Interviewer: The target is a DUF2691 domain-containing protein from Cytobacillus horneckiae, or possibly one domain of it: MISKAKYTLRLYGNEHFNDELSCLGWQLAKLLEGLKTVSEDYKWYVFDLYGTSEGGFNQYFLTNSNGLCEFFSIDTLIKSSKKIIQYETGVFVMFPKQAQLVMSFDEYPRTEEEEGMQIPKSIIEIRAFDFSYFEVYCNDEKFIKLILDYIKK

The starting design is a 71-residue minibinder: MAIKVRPLSPREREILFRIDGRRFTARVRESDDGRSVRITVRADDGDLSLAPFLIDFSYQRWLRRRNRRRR

Predicted complex (target, then binder):
Amino acid sequence: MISKAKYTLRLYGNEHFNDELSCLGWQLAKLLEGLKTVSEDYKWYVFDLYGTSEGGFNQYFLTNSNGLCEFFSIDTLIKSSKKIIQYETGVFVMFPKQAQLVMSFDEYPRTEEEEGMQIPKSIIEIRAFDFSYFEVYCNDEKFIKLILDYIKK
Amino acid sequence: MAIKVRPLSPREREILFRIDGRRFTARVRESDDGRSVRITVRADDGDLSLAPFLIDFSYQRWLRRRNRRRR
């Protein structure tokens, strides 16, 4: 079930990363760096991941015993993203660190869904679309400002 | 390998590839009924040794997107 987000940001390589290519692993890493200042209270989940890397995604995006790809720290997600060449699809979700996410496999978010946040209680959802752009959904404008201010440096 | 997807029409995409400094283009055209696809590859330097790989990559991408249509 998708809730409409108050704020949507679309990011292209040429407009925001001074690169003709989009959805590069380092680009997502740079986007996430902008969020480090608010990161202590949050963990991340990753779904629907496809793309190119040296080797395979499995070694950088491990599934836990509950079947979820969980990064307890944004720093480890940033590190993994720097190992990716380019994303074809992916859903990256910021979630309260103190909450537990319980989902069946058929409820997992997908990239090619309606705009908005697909997981109850999630704070930010980022999607990588078809080597072409990222989209960020959230309900607090401060996250948009943090991302944009950092990317421009 | 780095990739850029450029929509040309509802049934046609151009996929630009950059591999080790070399540039390739796959033209991907879906049939009118959506059941088949025609893929052609060209290389800026004329060396088509990677074409079978790039054709397969473009075909598998087309299959994945076809199977992922929104509900």
């Amino acid at each position: 079930m998708i809730s409409k987000a108050k704020y949507t940001l679309r990011l292209y390589g040429n407009e925001h990363f001074n690169d003709e290519l989009s959805c590069l692993g380092w680009q997502l890493a740079k986007l996430l760096e902008g969020l480090k200042t608010v990161s202590e209270d949050y963990k991340w989940y990753v779904f629907d991941l496809y793309g190119t890397s040296e080797g395979g995604f499995n070694q950088y995006f491990l599934t836990n015993s509950n079947g979820l790809c969980e990064f307890f720290s944004i720093d480890t997600l940033i590190k993994s993203s720097k190992k990716i060449i380019q994303y074809e699809t992916g859903v990256f979700v910021m979630f309260p660190k103190q909450a537990q996410l319980v989902m069946s496999f058929d409820e997992y978010p997908r990239t090619e869904e309606e705009e908005g946040m697909q997981i109850p209680k999630s704070i930010i959802e980022i999607r990588a679309f078809d080597f072409s752009y990222f989209e960020v959904y959230c309900n607090d404008e401060k996250f948009i400002k943090l991302i944009l201010d950092y990317i421009k440096k | 390998m780095a990739i850029k997807v450029r929509p040309l029409s509802p049934r046609e995409r151009e996929i630009l590839f950059r591999i080790d400094g070399r540039r390739f283009t796959a033209r991907v055209r879906e049939s009118d009924d959506g059941r088949s696809v025609r893929i052609t590859v060209r290389a800026d330097d004329g060396d088509l040794s990677l074409a079978p790989f790039l054709i397969d990559f473009s075909y598998q991408r087309w299959l994945r997107r076809r199977n992922r249509r929104r509900r």

How does it sit?

Designer: The binder's first strand makes a backbone hydrogen bond from Ile3 to target Gln86, while its Ile3, Val5 and helical Phe57 rest against target Phe131. Its helix presents Arg61, Arg64, Arg65 and Arg68 to an acidic patch that includes target Glu88, Glu112 and Asp130. All structures and binding effects here are computed, not measured, so experiments might disagree.

Interviewer: Binder Val5 lies against target Phe131, Arg70 has no steady partner, and Arg71 pairs with target Glu113 near target Arg110. I can only afford swaps that improve binding. Does p.Val5Asn/p.Arg70Lys/p.Arg71Leu qualify?

Designer: It doesn't; predicted binding goes down. The binder adopts a different pose, with Asn5 against target Glu20 and both tail positions free. Losing a nonpolar neighbor for Phe131 may matter, but so may the lost salt bridge.

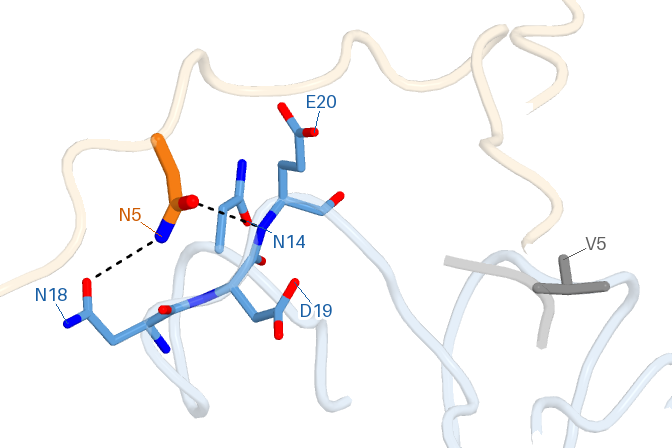
Here p.Val5Asn is shown near target Asn18, Asp19 and Glu20, with the old binder laid onto the new pose, the old side chain gray, the new orange and target residues blue. Throughout, dashed lines are the polar contacts of just the one model drawn; the discussion ignores those that don't recur across predictions.

Interviewer: From the same parent, with Val5 on target Phe131 and Arg70 free, tell me plainly whether p.Val5Lys/p.Arg70His helps or harms.

Designer: It harms predicted binding. No reliable pose emerges, so I can't describe new contacts. A charged lysine may suit that aromatic surface poorly, though it isn't tested alone.

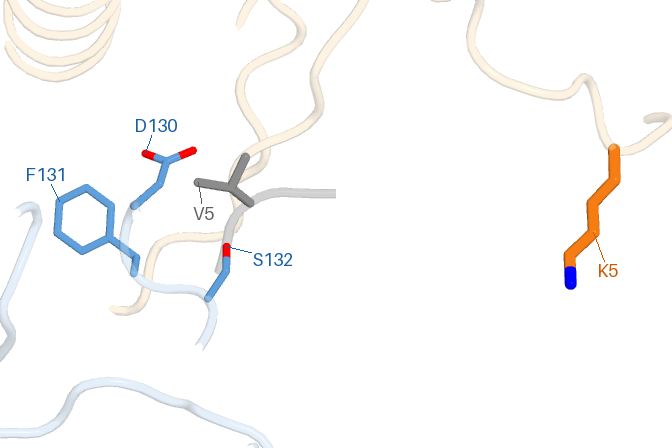
The p.Val5Lys variant is laid onto the earlier pose, beside target Asp130, Phe131 and Ser132.

Interviewer: Binder Arg65 forms salt bridges with target Glu112 and Asp130, and Arg70 is unpartnered. Briefly: p.Arg65Gln/p.Arg70Tyr and binding?

Designer: Little predicted effect, so the parent stays. Gln65 hydrogen-bonds to target Asp130, and Tyr70 finds no partner. A neutral donor seems an adequate substitute for the charge here.

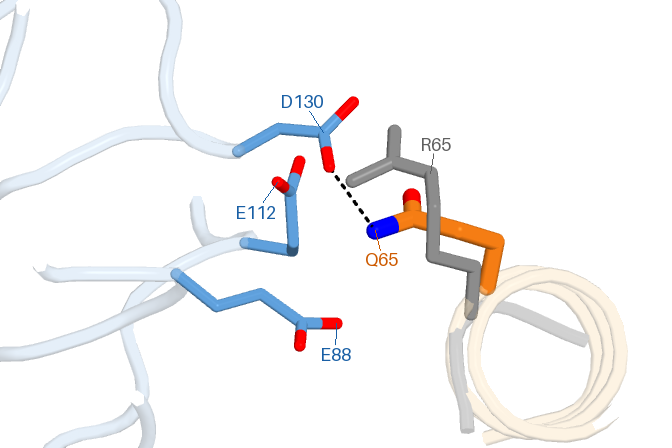
The p.Arg65Gln swap is shown with target Glu88, Glu112 and Asp130.

Interviewer: Binder Lys4 only grazes target Glu20 and Leu21, and Arg70 is still free. Pick the word for p.Lys4Gln/p.Arg70Glu: stronger or weaker?

Designer: Neither; predicted binding is about equal. Gln4 lies against target Leu21 and hydrogen-bonds to target Ser22 and Ser132, while Glu70 stays free. However, binder Arg68 loses its bonds to target Asp48 and Thr89, so gains and losses may cancel. The parent stays.

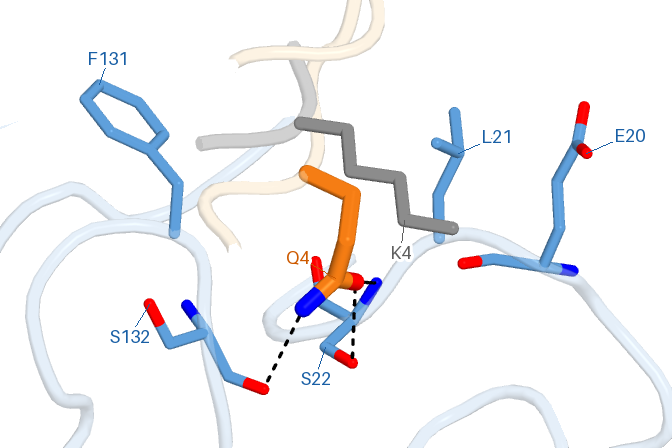
The p.Lys4Gln swap is shown with target Glu20, Leu21, Ser22 and Ser132.

Interviewer: Binder Ile19, in the second strand, makes no lasting target contact. Statement: p.Ile19Val would impair recognition. True?

Designer: Not true; predicted recognition holds steady. Valine doesn't reach the target either, and it suits a strand much as isoleucine does. The swap isn't kept.

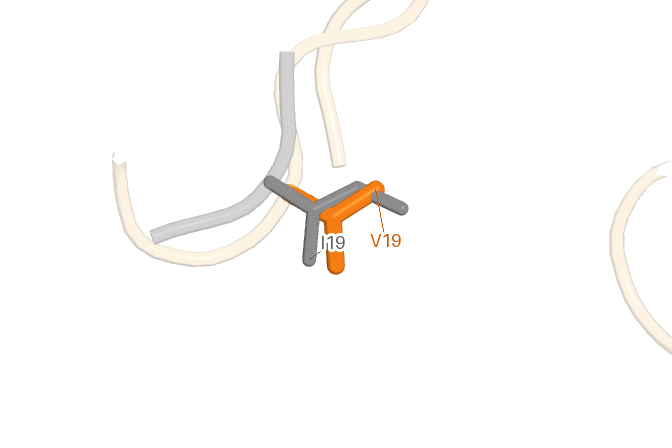
The p.Ile19Val swap is shown, with no target residue close enough to draw.

Interviewer: Binder Ala2 just brushes target Leu21 and Gln86. Rate p.Ala2Leu as positive, negative or null for affinity.

Designer: Positive, by prediction, and this design becomes the parent. Leu2 settles against target Leu21. The longer side chain probably buries nonpolar surface that alanine can hardly reach, and as the only swap it earns the credit.

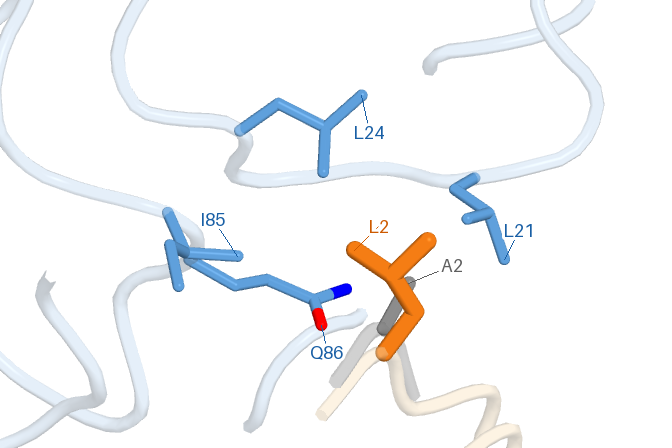
The p.Ala2Leu swap is shown with target Leu21, Leu24, Ile85 and Gln86.

Interviewer: Now binder Leu2 sits on target Leu21, Val5 sits on target Phe131, and Thr25 is unengaged. Does p.Leu2Val/p.Val5Pro/p.Thr25Ile qualify as an improvement?

Designer: It doesn't; predicted binding falls. In a different pose, Val2 has no steady partner, Pro5 meets target Glu20, and Ile25 takes over target Leu21. Shortening position 2 may remove an anchor, but the swaps can't be separated.

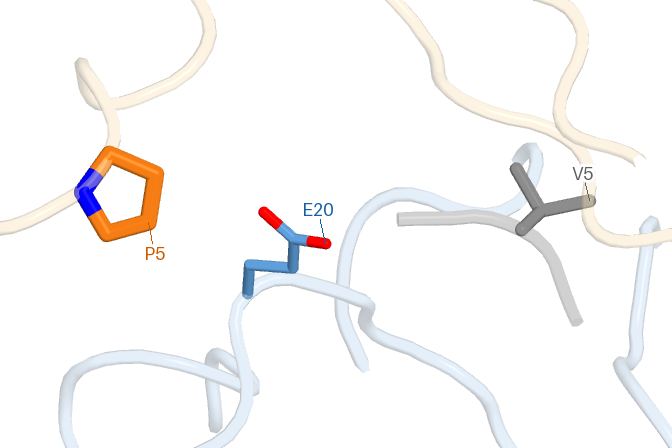
The p.Val5Pro swap is shown near target Glu20, with the old binder laid onto the new pose.

Interviewer: Binder Arg18 pairs with target Glu20 in the starting design but has no steady contact in this parent. Does p.Arg18Ile help or harm?

Designer: It harms, in the prediction. Ile18 finds no partner, yet the pose shifts: binder Leu2 leaves target Leu21, and Ile3 trades target Gln86 and Phe131 for Thr52. The contacts at position 18 don't explain that movement.

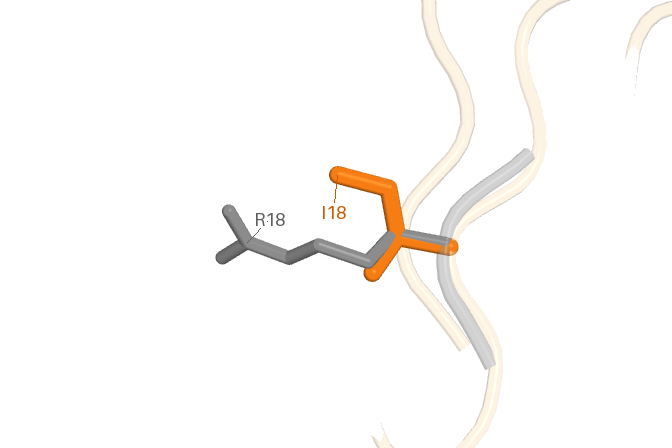
The p.Arg18Ile swap is shown with the old binder laid onto the new pose and no target residue near enough to draw.

Interviewer: Binder Ile3 holds target Gln86 and Phe131, while Arg68 now leans on target Thr89 and Glu112. Briefly: p.Ile3Ser/p.Arg68Gly and binding?

Designer: No real predicted effect, so the parent stays. Ser3 keeps both the Phe131 contact and the Gln86 bond, which uses the backbone and so needs no particular side chain. Gly68 scarcely reaches target Glu112, suggesting that this arginine is dispensable here.

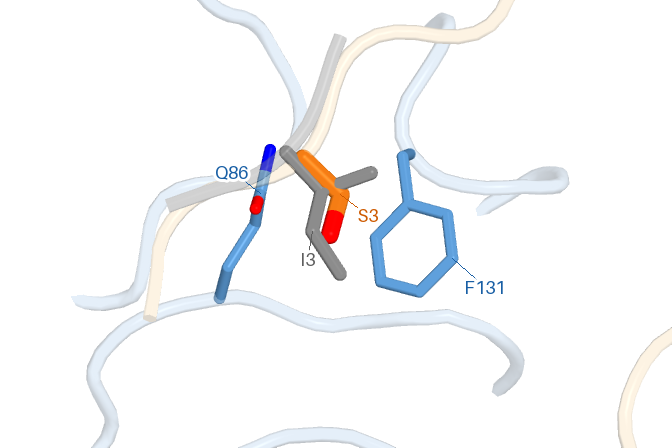
The p.Ile3Ser swap is shown with target Gln86 and Phe131.

Interviewer: Binder Arg61 makes a salt bridge with target Asp130, and Arg70 remains free. Is p.Arg61Tyr/p.Arg70Gly stronger or weaker?

Designer: Stronger, as modelled, and both swaps pass into the new parent. Tyr61 lies against target Glu88, Asp130 and Phe131 and hydrogen-bonds to Asp130. Binder Arg13 also pairs with Asp130, while Phe57 leaves Phe131. Since Gly70 makes no contact, I suspect tyrosine's ring and hydroxyl, though that swap isn't isolated.

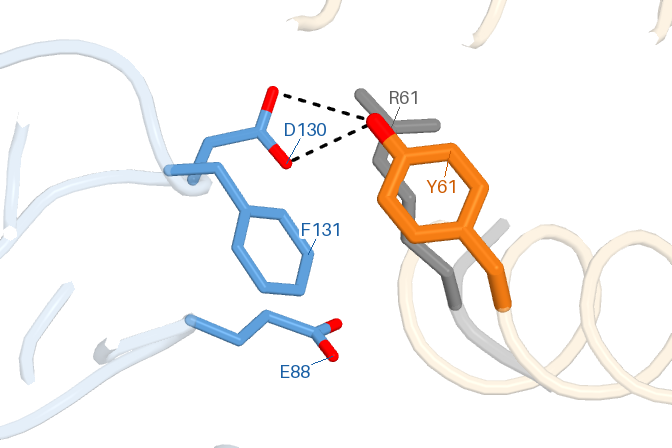
The p.Arg61Tyr swap is shown with target Glu88, Asp130 and Phe131.

Interviewer: Binder Tyr61 has those contacts, and Ile3 still holds target Gln86 and Phe131. Statement: p.Ile3Met/p.Tyr61Phe would impair recognition. True?

Designer: True; predicted recognition is severely impaired. Met3 keeps the same partners and Phe61 keeps the packing, but the hydrogen bond to target Asp130 goes, as does binder Arg13's salt bridge. A ring covering carboxylates without donating a bond is plausibly costly, although methionine could contribute.

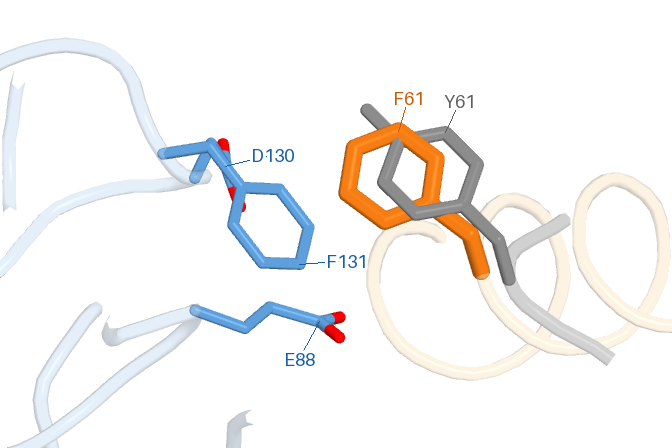
The p.Tyr61Phe swap is shown with target Glu88, Asp130 and Phe131.

Interviewer: Back in the parent, Ile3 grips target Gln86 and Phe131, and Lys4 skims target Glu20 and Leu21. How do you rate p.Ile3Leu/p.Lys4Phe for affinity?

Designer: Strongly negative, by prediction. Phe4 nestles among target Leu21, Leu24 and Ile85, but the pose shifts. Leu3 moves to target Thr52, binder Val5 takes over the Gln86 bond, and Leu2 leaves Leu21. The bulky ring may pull the strand out of register.

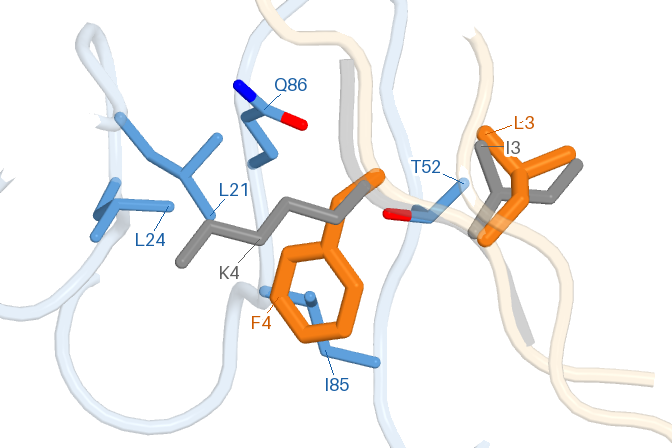
The p.Ile3Leu/p.Lys4Phe swaps are shown with target Leu21, Leu24, Thr52, Ile85 and Gln86, the old binder laid onto the new pose.

Interviewer: Binder Leu2 touches target Leu21, Tyr61 covers target Glu88, Asp130 and Phe131, and Asn67 is unengaged. Does p.Leu2Ile/p.Tyr61Arg/p.Asn67Arg earn a place in my budget?

Designer: It doesn't; predicted binding drops. The pose shifts, Ile2 moves to target Glu54 and Ile85, and binder Ile3 loses target Gln86. Arg61 makes only glancing contact, and Arg67 nothing steady. Changing the strand and helix anchors together may let the binder slide.

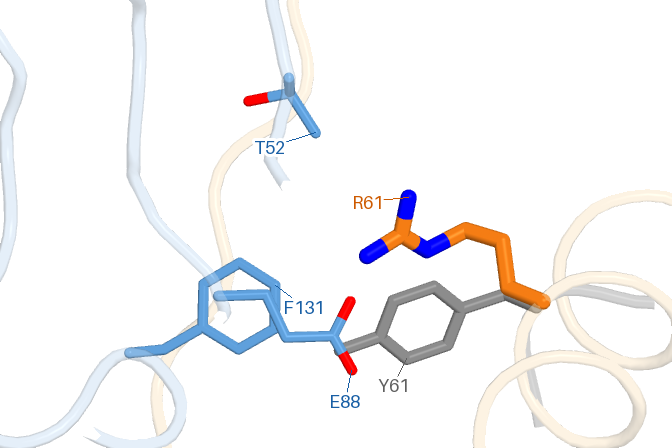
The p.Tyr61Arg swap is shown with target Thr52, Glu88 and Phe131, the old binder laid onto the new pose.

Interviewer: With the parent's Lys4 grazing target Glu20 and Leu21, and Tyr61 bonded to target Asp130, does p.Lys4Phe/p.Tyr61Arg help or harm?

Designer: It harms predicted binding greatly. The pose is different, with Phe4 on target Leu21 and Ile85, and Arg61 hardly reaching target Thr52 and Phe131. Both Phe4 designs move and fare badly, which casts suspicion on the ring, though each carries another swap.

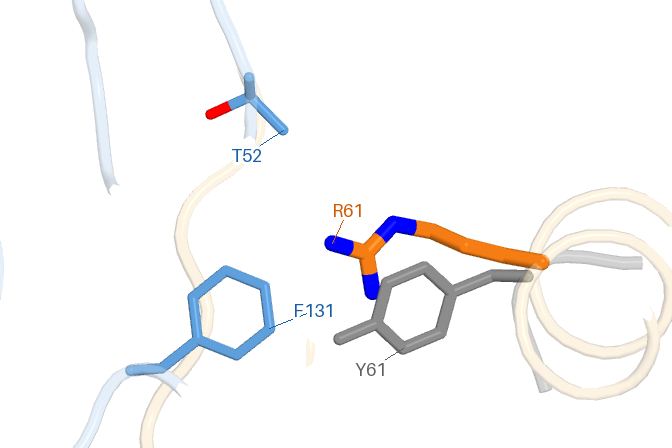
The p.Tyr61Arg swap is shown with target Thr52 and Phe131, the old binder laid onto the new pose.

Interviewer: Binder Val5 rests on target Phe131, Arg18 now brushes target Leu21, and Asn67 is free. Briefly: p.Val5Pro/p.Arg18Ile/p.Asn67Ala and binding?

Designer: It improves predicted binding, and this becomes the parent. Pro5 fits against target Asp130 and Phe131, Ile18 meets target Leu21, and binder Arg23 gains a salt bridge to target Glu20. Ala67 stays free but may favor the helix. Pro5 and Ile18 each appear in weaker designs earlier, so context seems to matter; perhaps Tyr61 now steadies the pose. No single swap can claim the gain.

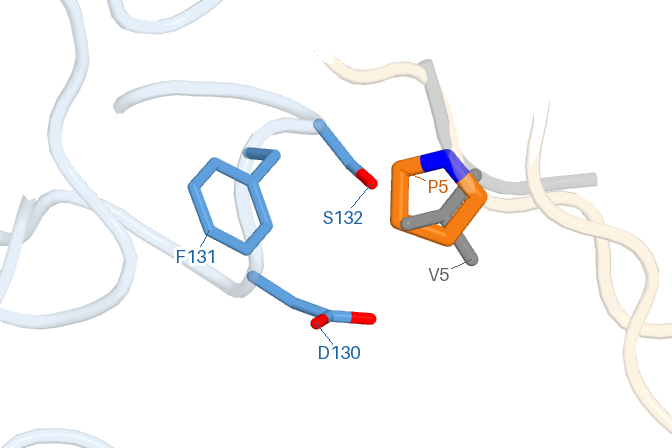
The p.Val5Pro swap is shown with target Asp130, Phe131 and Ser132.

Interviewer: Binder Tyr61 still covers target Glu88, Asp130 and Phe131, and Arg71 sits near the like-charged target Arg110. Is p.Tyr61His/p.Arg71Trp stronger or weaker?

Designer: Weaker, as predicted. His61 hydrogen-bonds to target Glu88 and Asp130 and touches Phe131, but no longer packs against Asp130. Trp71 finds no partner, and binder Arg68 loses its salt bridge to target Glu112. Hydrogen bonding may not be enough without tyrosine's larger ring, though the tail swap could also matter.

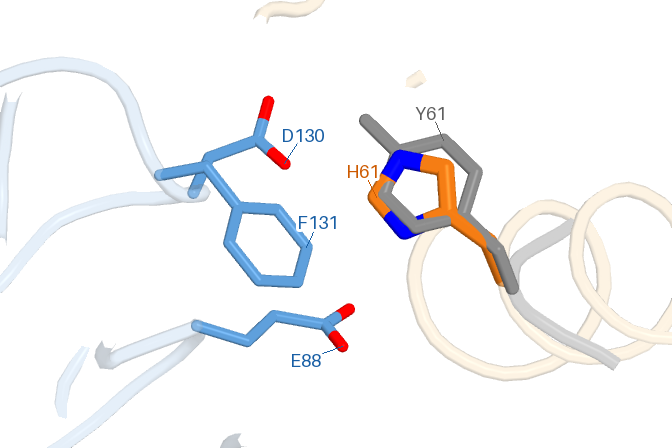
The p.Tyr61His swap is shown with target Glu88, Asp130 and Phe131.

Interviewer: Which design comes out best overall?

Designer: The one carrying p.Ala2Leu/p.Val5Pro/p.Arg18Ile/p.Arg61Tyr/p.Asn67Ala/p.Arg70Gly. It is predicted to bind far better than the start, with a confidently modelled interface. Its sequence is: MLIKPRPLSPREREILFIIDGRRFTARVRESDDGRSVRITVRADDGDLSLAPFLIDFSYQYWLRRRARRGR

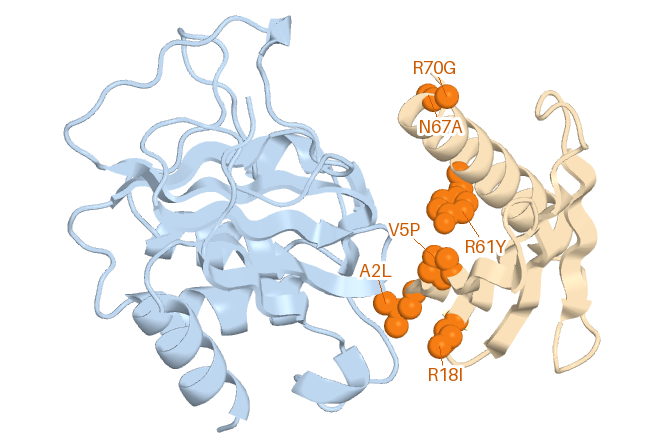
The whole final complex is shown with the target pale blue, the binder pale orange and side chains that differ from the start as orange spheres.

Interviewer: So what does this target want from a binder?

Designer: The predictions favor a first strand whose position 3 backbone bonds to target Gln86, with nonpolar side chains around it. That means leucine at 2 against target Leu21 and, in the final setting, isoleucine at 18 on the same residue and proline at 5 against target Phe131.

On the helix, they favor tyrosine at 61, combining ring packing with a hydrogen bond to target Asp130. Binder Arg13, Arg23, Arg64, Arg65 and Arg68 meet the surrounding acids, although designs lacking Arg65 or Arg68 hold level. Position 70 never finds a steady partner.

They disfavor designs with asparagine or lysine at 5, phenylalanine at 4, beta-branched residues at 2, or phenylalanine, histidine or arginine replacing Tyr61, though all of these come with other swaps. Above all, avoid chasing a new contact at the cost of the pose: every design that moves it is predicted to bind worse.